Student: The target is the bacterial UPF0235 protein ENW63_10890.

Target sequence: MDLKQLRRELAEKGHLYLRVKVTASSGRSEIVGNLADGTLKIRLRSAPERGRANAELCELMAEALGVSPKQVEILRGAHAPLKTVLVRS

Starting minibinder: MSRKLRAMVEILRMAAKKIYTEEEAEDLLMEGSQRLNRAGVKGDVSFAFLKFVNRALIKGDLAAAEGLARKVERAKDEEEALRVIEEALSELEQ

Backbone model:
Amino acid sequence: MDLKQLRRELAEKGHLYLRVKVTASSGRSEIVGNLADGTLKIRLRSAPERGRANAELCELMAEALGVSPKQVEILRGAHAPLKTVLVRS
Amino acid sequence: MSRKLRAMVEILRMAAKKIYTEEEAEDLLMEGSQRLNRAGVKGDVSFAFLKFVNRALIKGDLAAAEGLARKVERAKDEEEALRVIEEALSELEQ
Repeated sequence: MDLKQLRRELAEKGHLYLRVKVTASSGRSEIVGNLADGTLKIRLRSAPERGRANAELCELMAEALGVSPKQVEILRGAHAPLKTVLVRS
Repeated sequence: MSRKLRAMVEILRMAAKKIYTEEEAEDLLMEGSQRLNRAGVKGDVSFAFLKFVNRALIKGDLAAAEGLARKVERAKDEEEALRVIEEALSELEQ
């Protein structure tokens, strides 16, 4: 399972630099899987407007990786479905 | 200068050389993350550092990147580097 591996990697390296592809306005808030290049596929309930989907993304990632939302940063692509996300332990 | 501090300075000097396109900036940040991991830079330092580089690249603030490079070059260790990185990030956000 990708989450257990990601948690181990975060603990070992101290940070993760991740690419994510978001589908907003979905019926679920979940990490769905990976693309072939390792990009995480993510579905969010929130609409993309007014930063709602981005806030939900940070909360979902924090829950999945066992950190607080303040330890998750969307570095690039805040207004696009393809984003880069930085996480610290 | 330690291998950890040298990695940071090299990335900052690269960021200070030119205005990057979106794709070039993403490549530099990914390369930066990989170099910091290989050098063994602690996670909180890497986090603050990559946030700074990202924002400097977005703003095209070459002087900010060069300025931080000089301060990290003089830092004694990662703890001092973290402090100067956080100060530079705060200044850049103003």

Tutor: Every structure and every verdict on binding here is a prediction from a modelled interface, not a measurement.

Student: What does Met30→Ala do to the binder?

Tutor: Predicted binding is essentially unchanged. Met30, in the binder's second helix, rests against target Tyr17, and the much smaller alanine still reaches that ring. Binder Glu26 also picks up a hydrogen bond to target Thr84. The long methionine seems dispensable, but the starting design remains the parent sequence, the one on which variants are built.

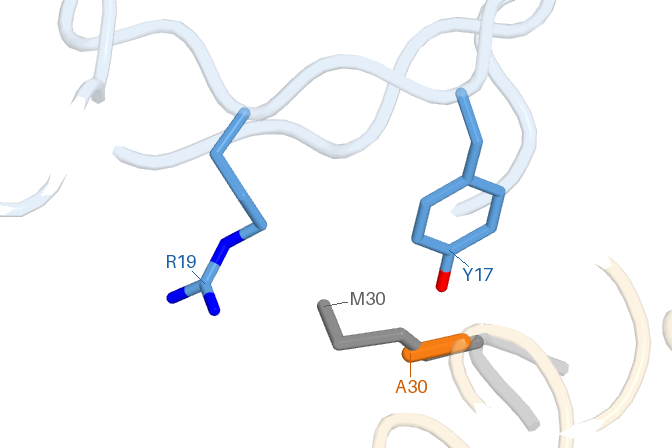
Met30→Ala beside target Tyr17 and Arg19, with the old side chain gray, the new one orange and the target's residues blue. These views use one predicted model apiece and draw its polar contacts as dashes; some don't hold up in repeat predictions, and the text doesn't count them.

Student: And Val72→Ile?

Tutor: That gives a predicted gain, and Ile72 joins the parent sequence. Neither residue at this position in the binder's fourth helix keeps a steady contact with the target, so the contacts don't explain the result. The extra methyl group might improve the binder's internal packing.

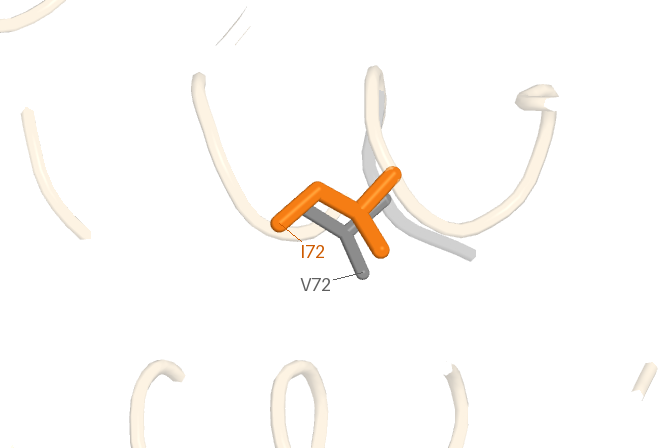
Val72→Ile, with no target residue near enough to be drawn.

Student: How does Lys51→Val fare?

Tutor: The modelled interaction gets weaker, so lysine stays. From the binder's third helix, Lys51 lies against target Glu73, whereas valine only grazes target Glu73, Leu75 and Leu86. In this parent sequence, a long, positive side chain probably suits the acidic neighbour better.

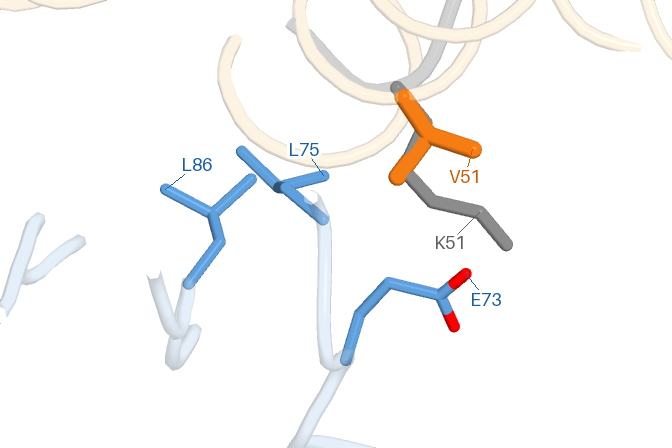
Lys51→Val with target Glu73, Leu75 and Leu86.

Student: What about Ile58→Asp, further along that helix?

Tutor: The prediction stays about level, and the change is not adopted. Isoleucine brushes target Leu75 and Arg76, and aspartate makes only faint contact with Arg76. An acid could pair with that arginine, but no salt bridge forms in this model.

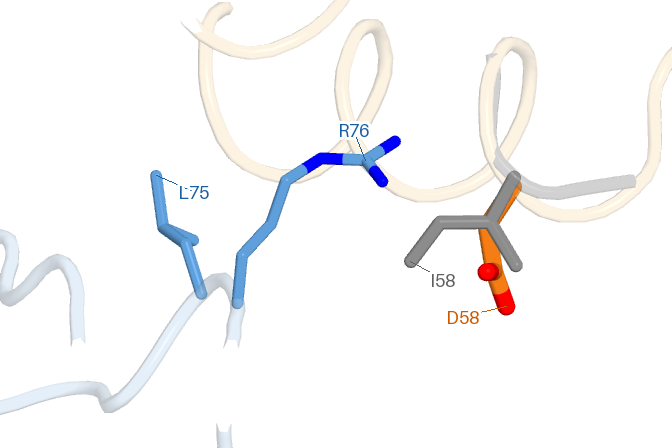
Ile58→Asp with target Leu75 and Arg76.

Student: What happens with Leu29→Lys/Asp44→Asn/Ser46→Lys/Arg55→His?

Tutor: A large predicted loss follows, and the variant cannot be placed reliably on the target. In the parent sequence, Leu29 leans on target Tyr17 and Arg76, and Ser46 on target His15. Asp44 skims target Arg88, while Arg55 has no stable partner. The new lysines may crowd the interface or bring positive charge too near Arg76, but no single change can be blamed.

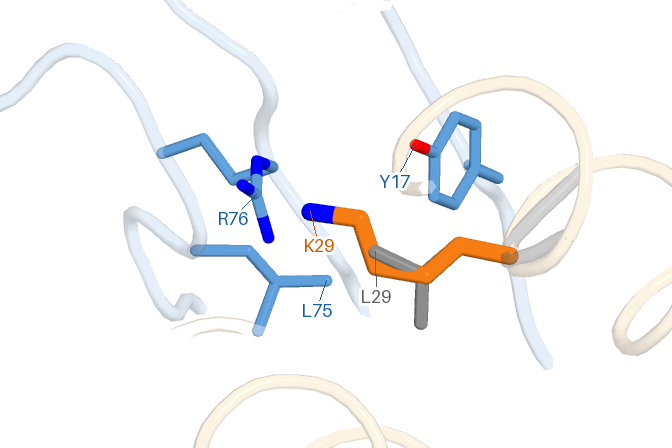
Leu29→Lys near target Tyr17, Leu75 and Arg76, with the variant laid onto the earlier design's pose.

Student: And Glu22→Ile/Glu26→Arg/Ser33→Met/Ile58→Thr?

Tutor: The modelled interaction gets much weaker, with no dependable binding arrangement. The variant removes the acids behind the salt bridges from binder Glu22 to target Arg76 and from binder Glu26 to target Arg19. It also replaces Ser33, which hydrogen-bonds to target His15 and touches Tyr17, and the peripheral Ile58. Lost charge pairing is a plausible contributor.

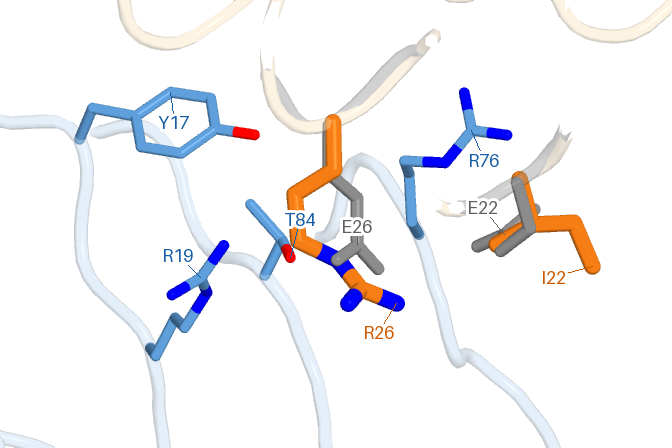
Glu26→Arg and Glu22→Ile, overlaid on the earlier design's pose, with target Tyr17, Arg19, Arg76 and Thr84.

Student: What does Leu50→Phe do alone?

Tutor: It causes a large predicted loss. Leu50, in the binder's third helix, nestles against target Leu86, but with phenylalanine the binder's placement becomes uncertain. Both side chains are hydrophobic, so the likely trouble is shape: a broad, rigid ring may not fit where leucine does.

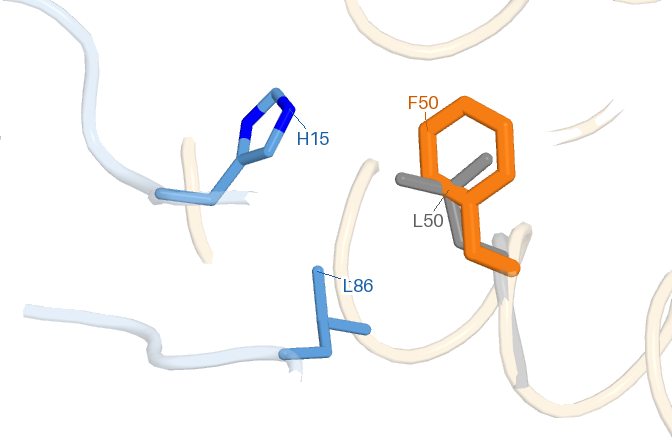
Leu50→Phe with target His15 and Leu86.

Student: How about Arg55→Gln?

Tutor: The modelled interaction weakens. Neither side chain holds a steady target contact in this comparison, so the cause is unclear. In the starting design's model, though, binder Arg55 forms a salt bridge with target Glu73, and glutamine may give up some of that attraction.

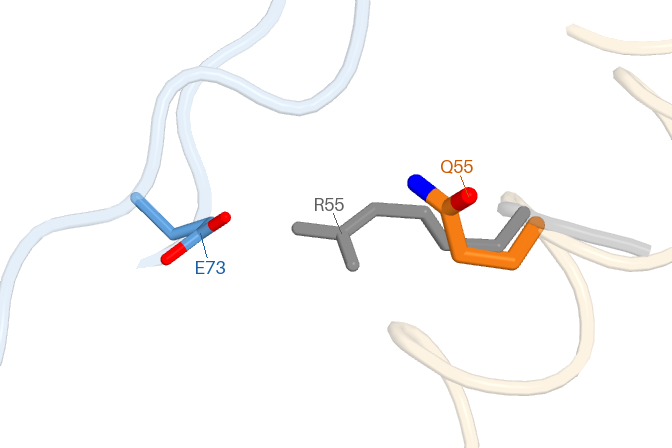
Arg55→Gln with target Glu73.

Student: What comes of Glu22→Pro/Gly43→Ala/Phe47→His/Ile58→Met?

Tutor: The predicted loss is large, and no trustworthy complex emerges. In the parent sequence, Phe47 spreads across target Gln71, Glu73, Leu86, Val87 and Arg88, and Glu22 pairs with target Arg76. Gly43 and Ile58 make only glancing contacts. Histidine is more polar than phenylalanine, and proline removes a charge and can disturb a helix, so several causes are possible.

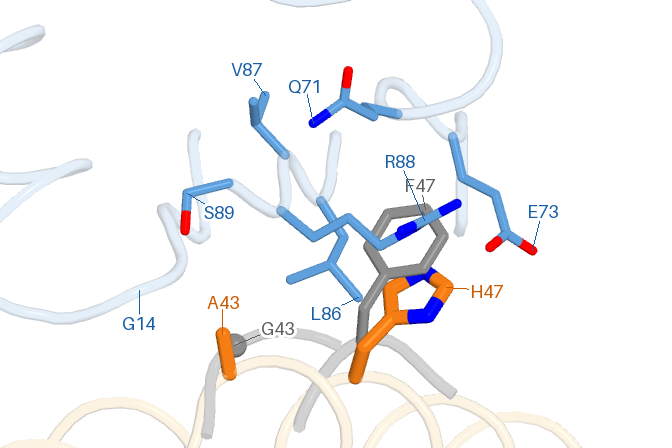
Phe47→His and Gly43→Ala with target residues including Gly14, Gln71, Glu73, Leu86 and Arg88.

Student: And Ala25→Val/Glu26→Val/Leu29→Ala/Leu50→Met?

Tutor: This also brings a large predicted loss, leaving the binding geometry unresolved. Valine cannot keep Glu26's salt bridge to target Arg19, and alanine offers less surface than Leu29 to target Tyr17 and Arg76. The other changes reshape the side chains near target Arg76 and Leu86. Their effects cannot be separated.

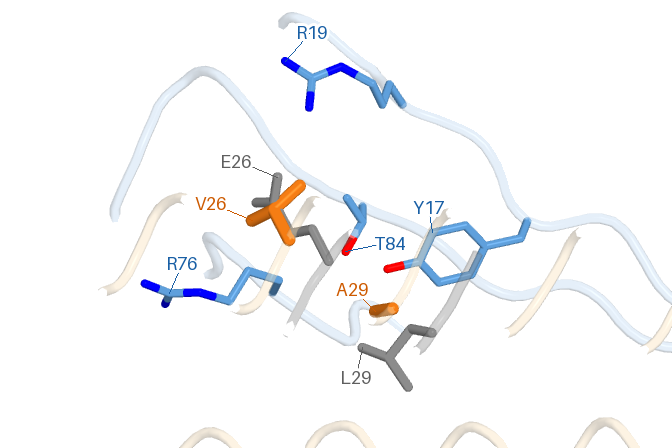
Glu26→Val and Leu29→Ala with target Tyr17, Arg19, Arg76 and Thr84.

Student: What does Lys51→Gln give?

Tutor: A predicted loss, so the parent sequence still carries only Val72→Ile. Glutamine sits against target Glu73 just as lysine does, but it is neutral. That suggests lysine's charge helps in this setting.

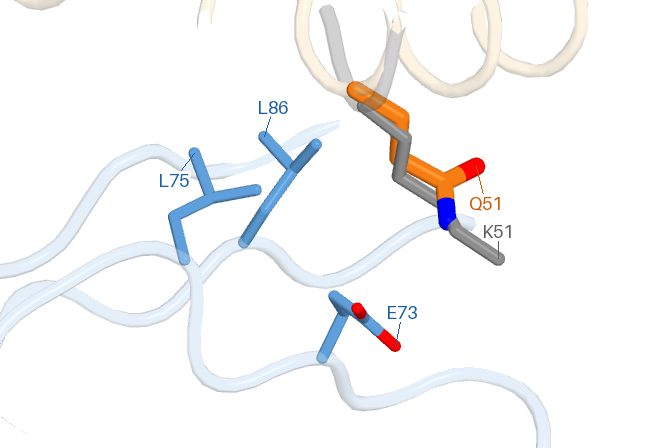
Lys51→Gln with target Glu73, Leu75 and Leu86.

Student: What happens with Arg3→Glu/Ile19→Pro/Asn37→Gln/Lys51→Val?

Tutor: The modelled interaction gets much stronger, and this variant becomes the parent sequence. Asn37, in the binder's second helix, touches target Lys13 and hydrogen-bonds to His15. The longer glutamine lies against both and bonds to the His15 backbone, while binder Leu50 also gains contact with His15. Val51 rests on target Glu73. Positions 3, in the first helix, and 19, in a loop, have no lasting target contact before or after.

Student: Isn't Lys51→Val a predicted loss alone?

Tutor: Yes, so the other changes apparently outweigh or remove its cost. Glutamine's reach is an appealing explanation, but no variant isolates it, and the changes away from the interface may matter too.

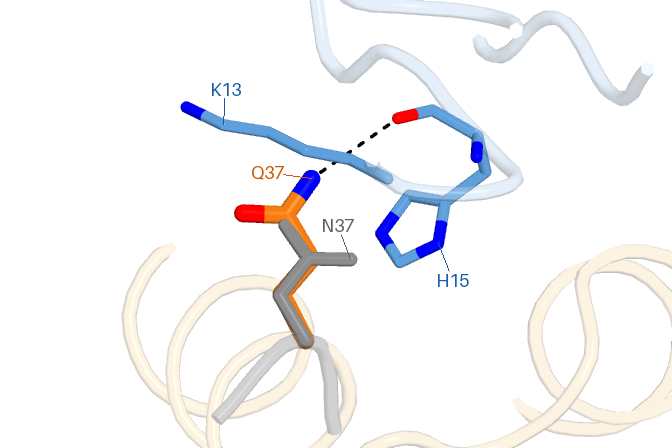
Asn37→Gln with target Lys13 and His15.

Student: How does Glu22→Asp/Leu29→Met/Phe47→His/Leu57→Asn compare with that?

Tutor: It shows a large predicted loss, with no reliable docking. Aspartate keeps Glu22's charge but has less reach toward target Arg76, which binder Leu29 contacts and Leu57 lightly brushes. Phe47's broad contact around target Leu86 is also put at risk. Any of these could contribute, and none is kept.

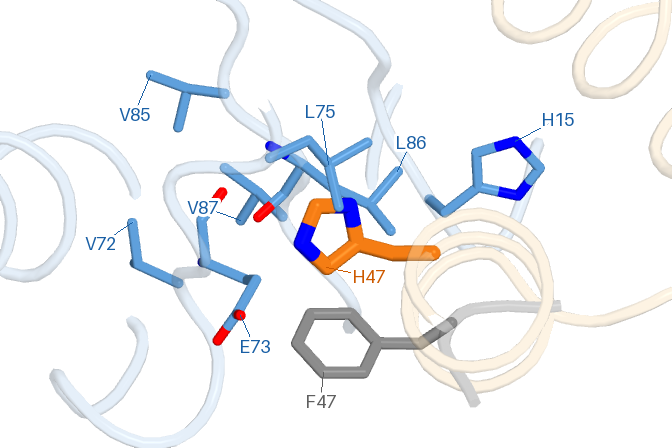
Phe47→His, with the variant laid onto the earlier design's pose, among target residues including His15, Val72, Glu73, Leu86 and Val87.

Student: What about Ile58→Asp in the current parent sequence?

Tutor: This time it is a predicted gain, and it is carried forward. Where isoleucine only skims target Leu75 and Arg76, aspartate now forms a salt bridge with Arg76. The same change makes no bridge and no clear difference in the earlier parent sequence, so the intervening changes may position the helix to let the charges meet.

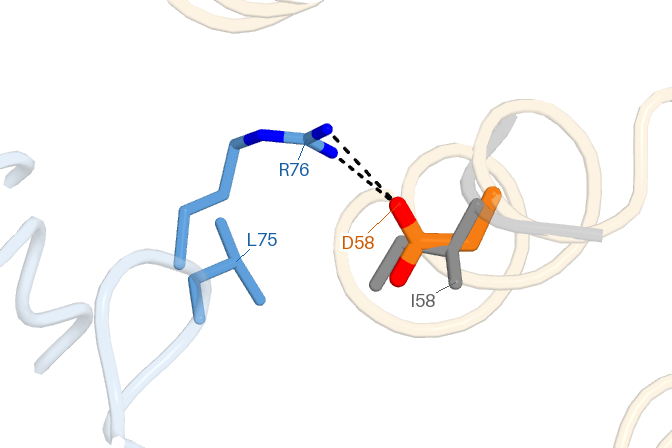
Ile58→Asp beside target Leu75 and Arg76.

Student: And Glu26→Gln?

Tutor: The modelled interaction gets weaker, and glutamate stays. In this parent sequence, Glu26 lies against target Tyr17 and hydrogen-bonds to Tyr17 and Thr84. Glutamine keeps a backbone hydrogen bond with Tyr17 but trades the rest for a hydrogen bond to target Arg19, while binder Glu22 settles against target Arg76. The two side chains are similar in size, so the carboxylate probably suits this cluster of hydrogen-bond donors better than an amide.

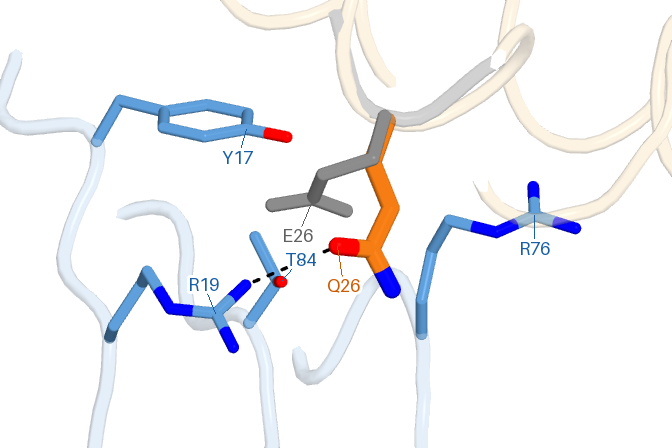
Glu26→Gln with target Tyr17, Arg19, Arg76 and Thr84.

Student: What does Phe47→His do by itself?

Tutor: It produces a large predicted loss. Phenylalanine covers target Gln71, Val72 and Glu73 on one strand and Leu86, Val87 and Arg88 on another. Histidine retains only Leu86 and Arg88, suggesting that a smaller, more polar ring covers this surface poorly. The change could account for much of the predicted loss in the combined variants containing it, though that doesn't clear their other changes.

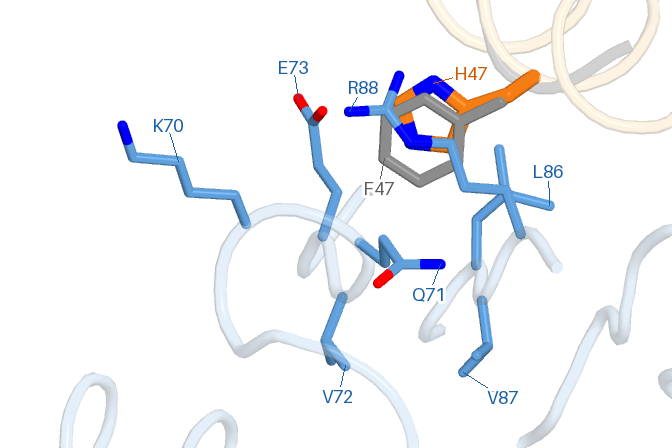
Phe47→His with target Lys70 through Glu73 and Leu86 through Arg88.

Student: How does Glu22→Ala/Leu29→His/Leu50→Ile/Val51→Ala fare?

Tutor: The modelled interaction becomes far weaker, and the binder's position is uncertain. Alanine cannot make Glu22's salt bridge to target Arg76, and histidine puts a polar ring where Leu29 meets target Tyr17 and Arg76. Isoleucine branches differently from Leu50, which fits against target His15 and Leu86. Val51 has only marginal contacts here. The individual costs remain unknown.

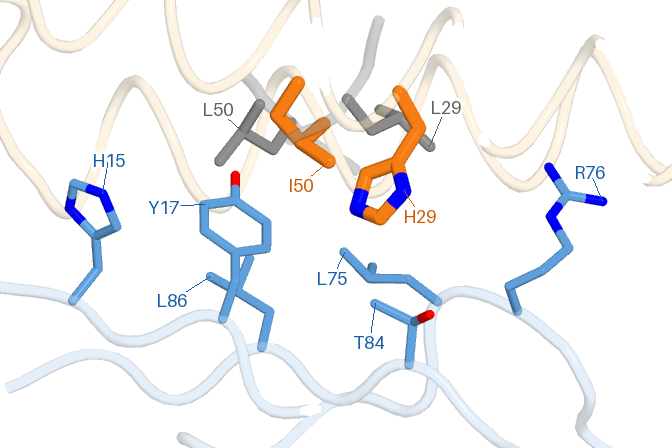
Leu50→Ile and Leu29→His with target His15, Tyr17, Leu75, Arg76, Thr84 and Leu86.

Student: Which design comes out best overall?

Tutor: The one carrying Arg3→Glu/Ile19→Pro/Asn37→Gln/Lys51→Val/Ile58→Asp/Val72→Ile. It shows a large predicted gain over the start, and its interface is modelled with confidence.

Final sequence: MSEKLRAMVEILRMAAKKPYTEEEAEDLLMEGSQRLQRAGVKGDVSFAFLVFVNRALDKGDLAAAEGLARKIERAKDEEEALRVIEEALSELEQ

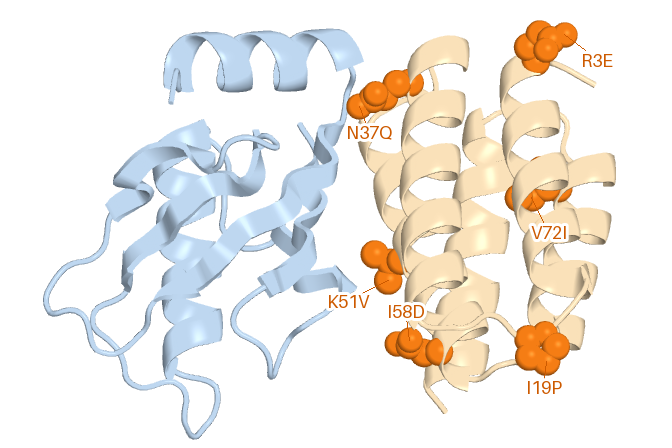
The whole final complex, with the target pale blue, the binder pale orange and the side chains that differ from the start as orange spheres.

Student: So what does this target want from a binder?

Tutor: The predictions favor two helices laid across its strands, with a closely fitted hydrophobic centre. Binder Phe47 covers the surface around target Val72 and Leu86, and binder Leu50 sits against target His15 and Leu86. Binder Leu29 meets target Tyr17 and Arg76, though it is never changed alone, while position 30 tolerates alanine.

Around that centre, they favor matched polar groups: binder Glu22 and Asp58 for target Arg76, binder Glu26 for target Tyr17 and Thr84, and binder Arg55 for target Glu73. In the final model, binder Ser33, Gln37 and Ser46 hydrogen-bond to target His15, and binder Asn54 to target Leu75 and Arg76, although their separate worth is untested.

The predictions argue against histidine at 47, phenylalanine at 50, and neutralizing 26 or 55 with glutamine. Positions 51 and 58 are best judged within each parent sequence, since the same side chain there can make different contacts as the rest of the binder changes.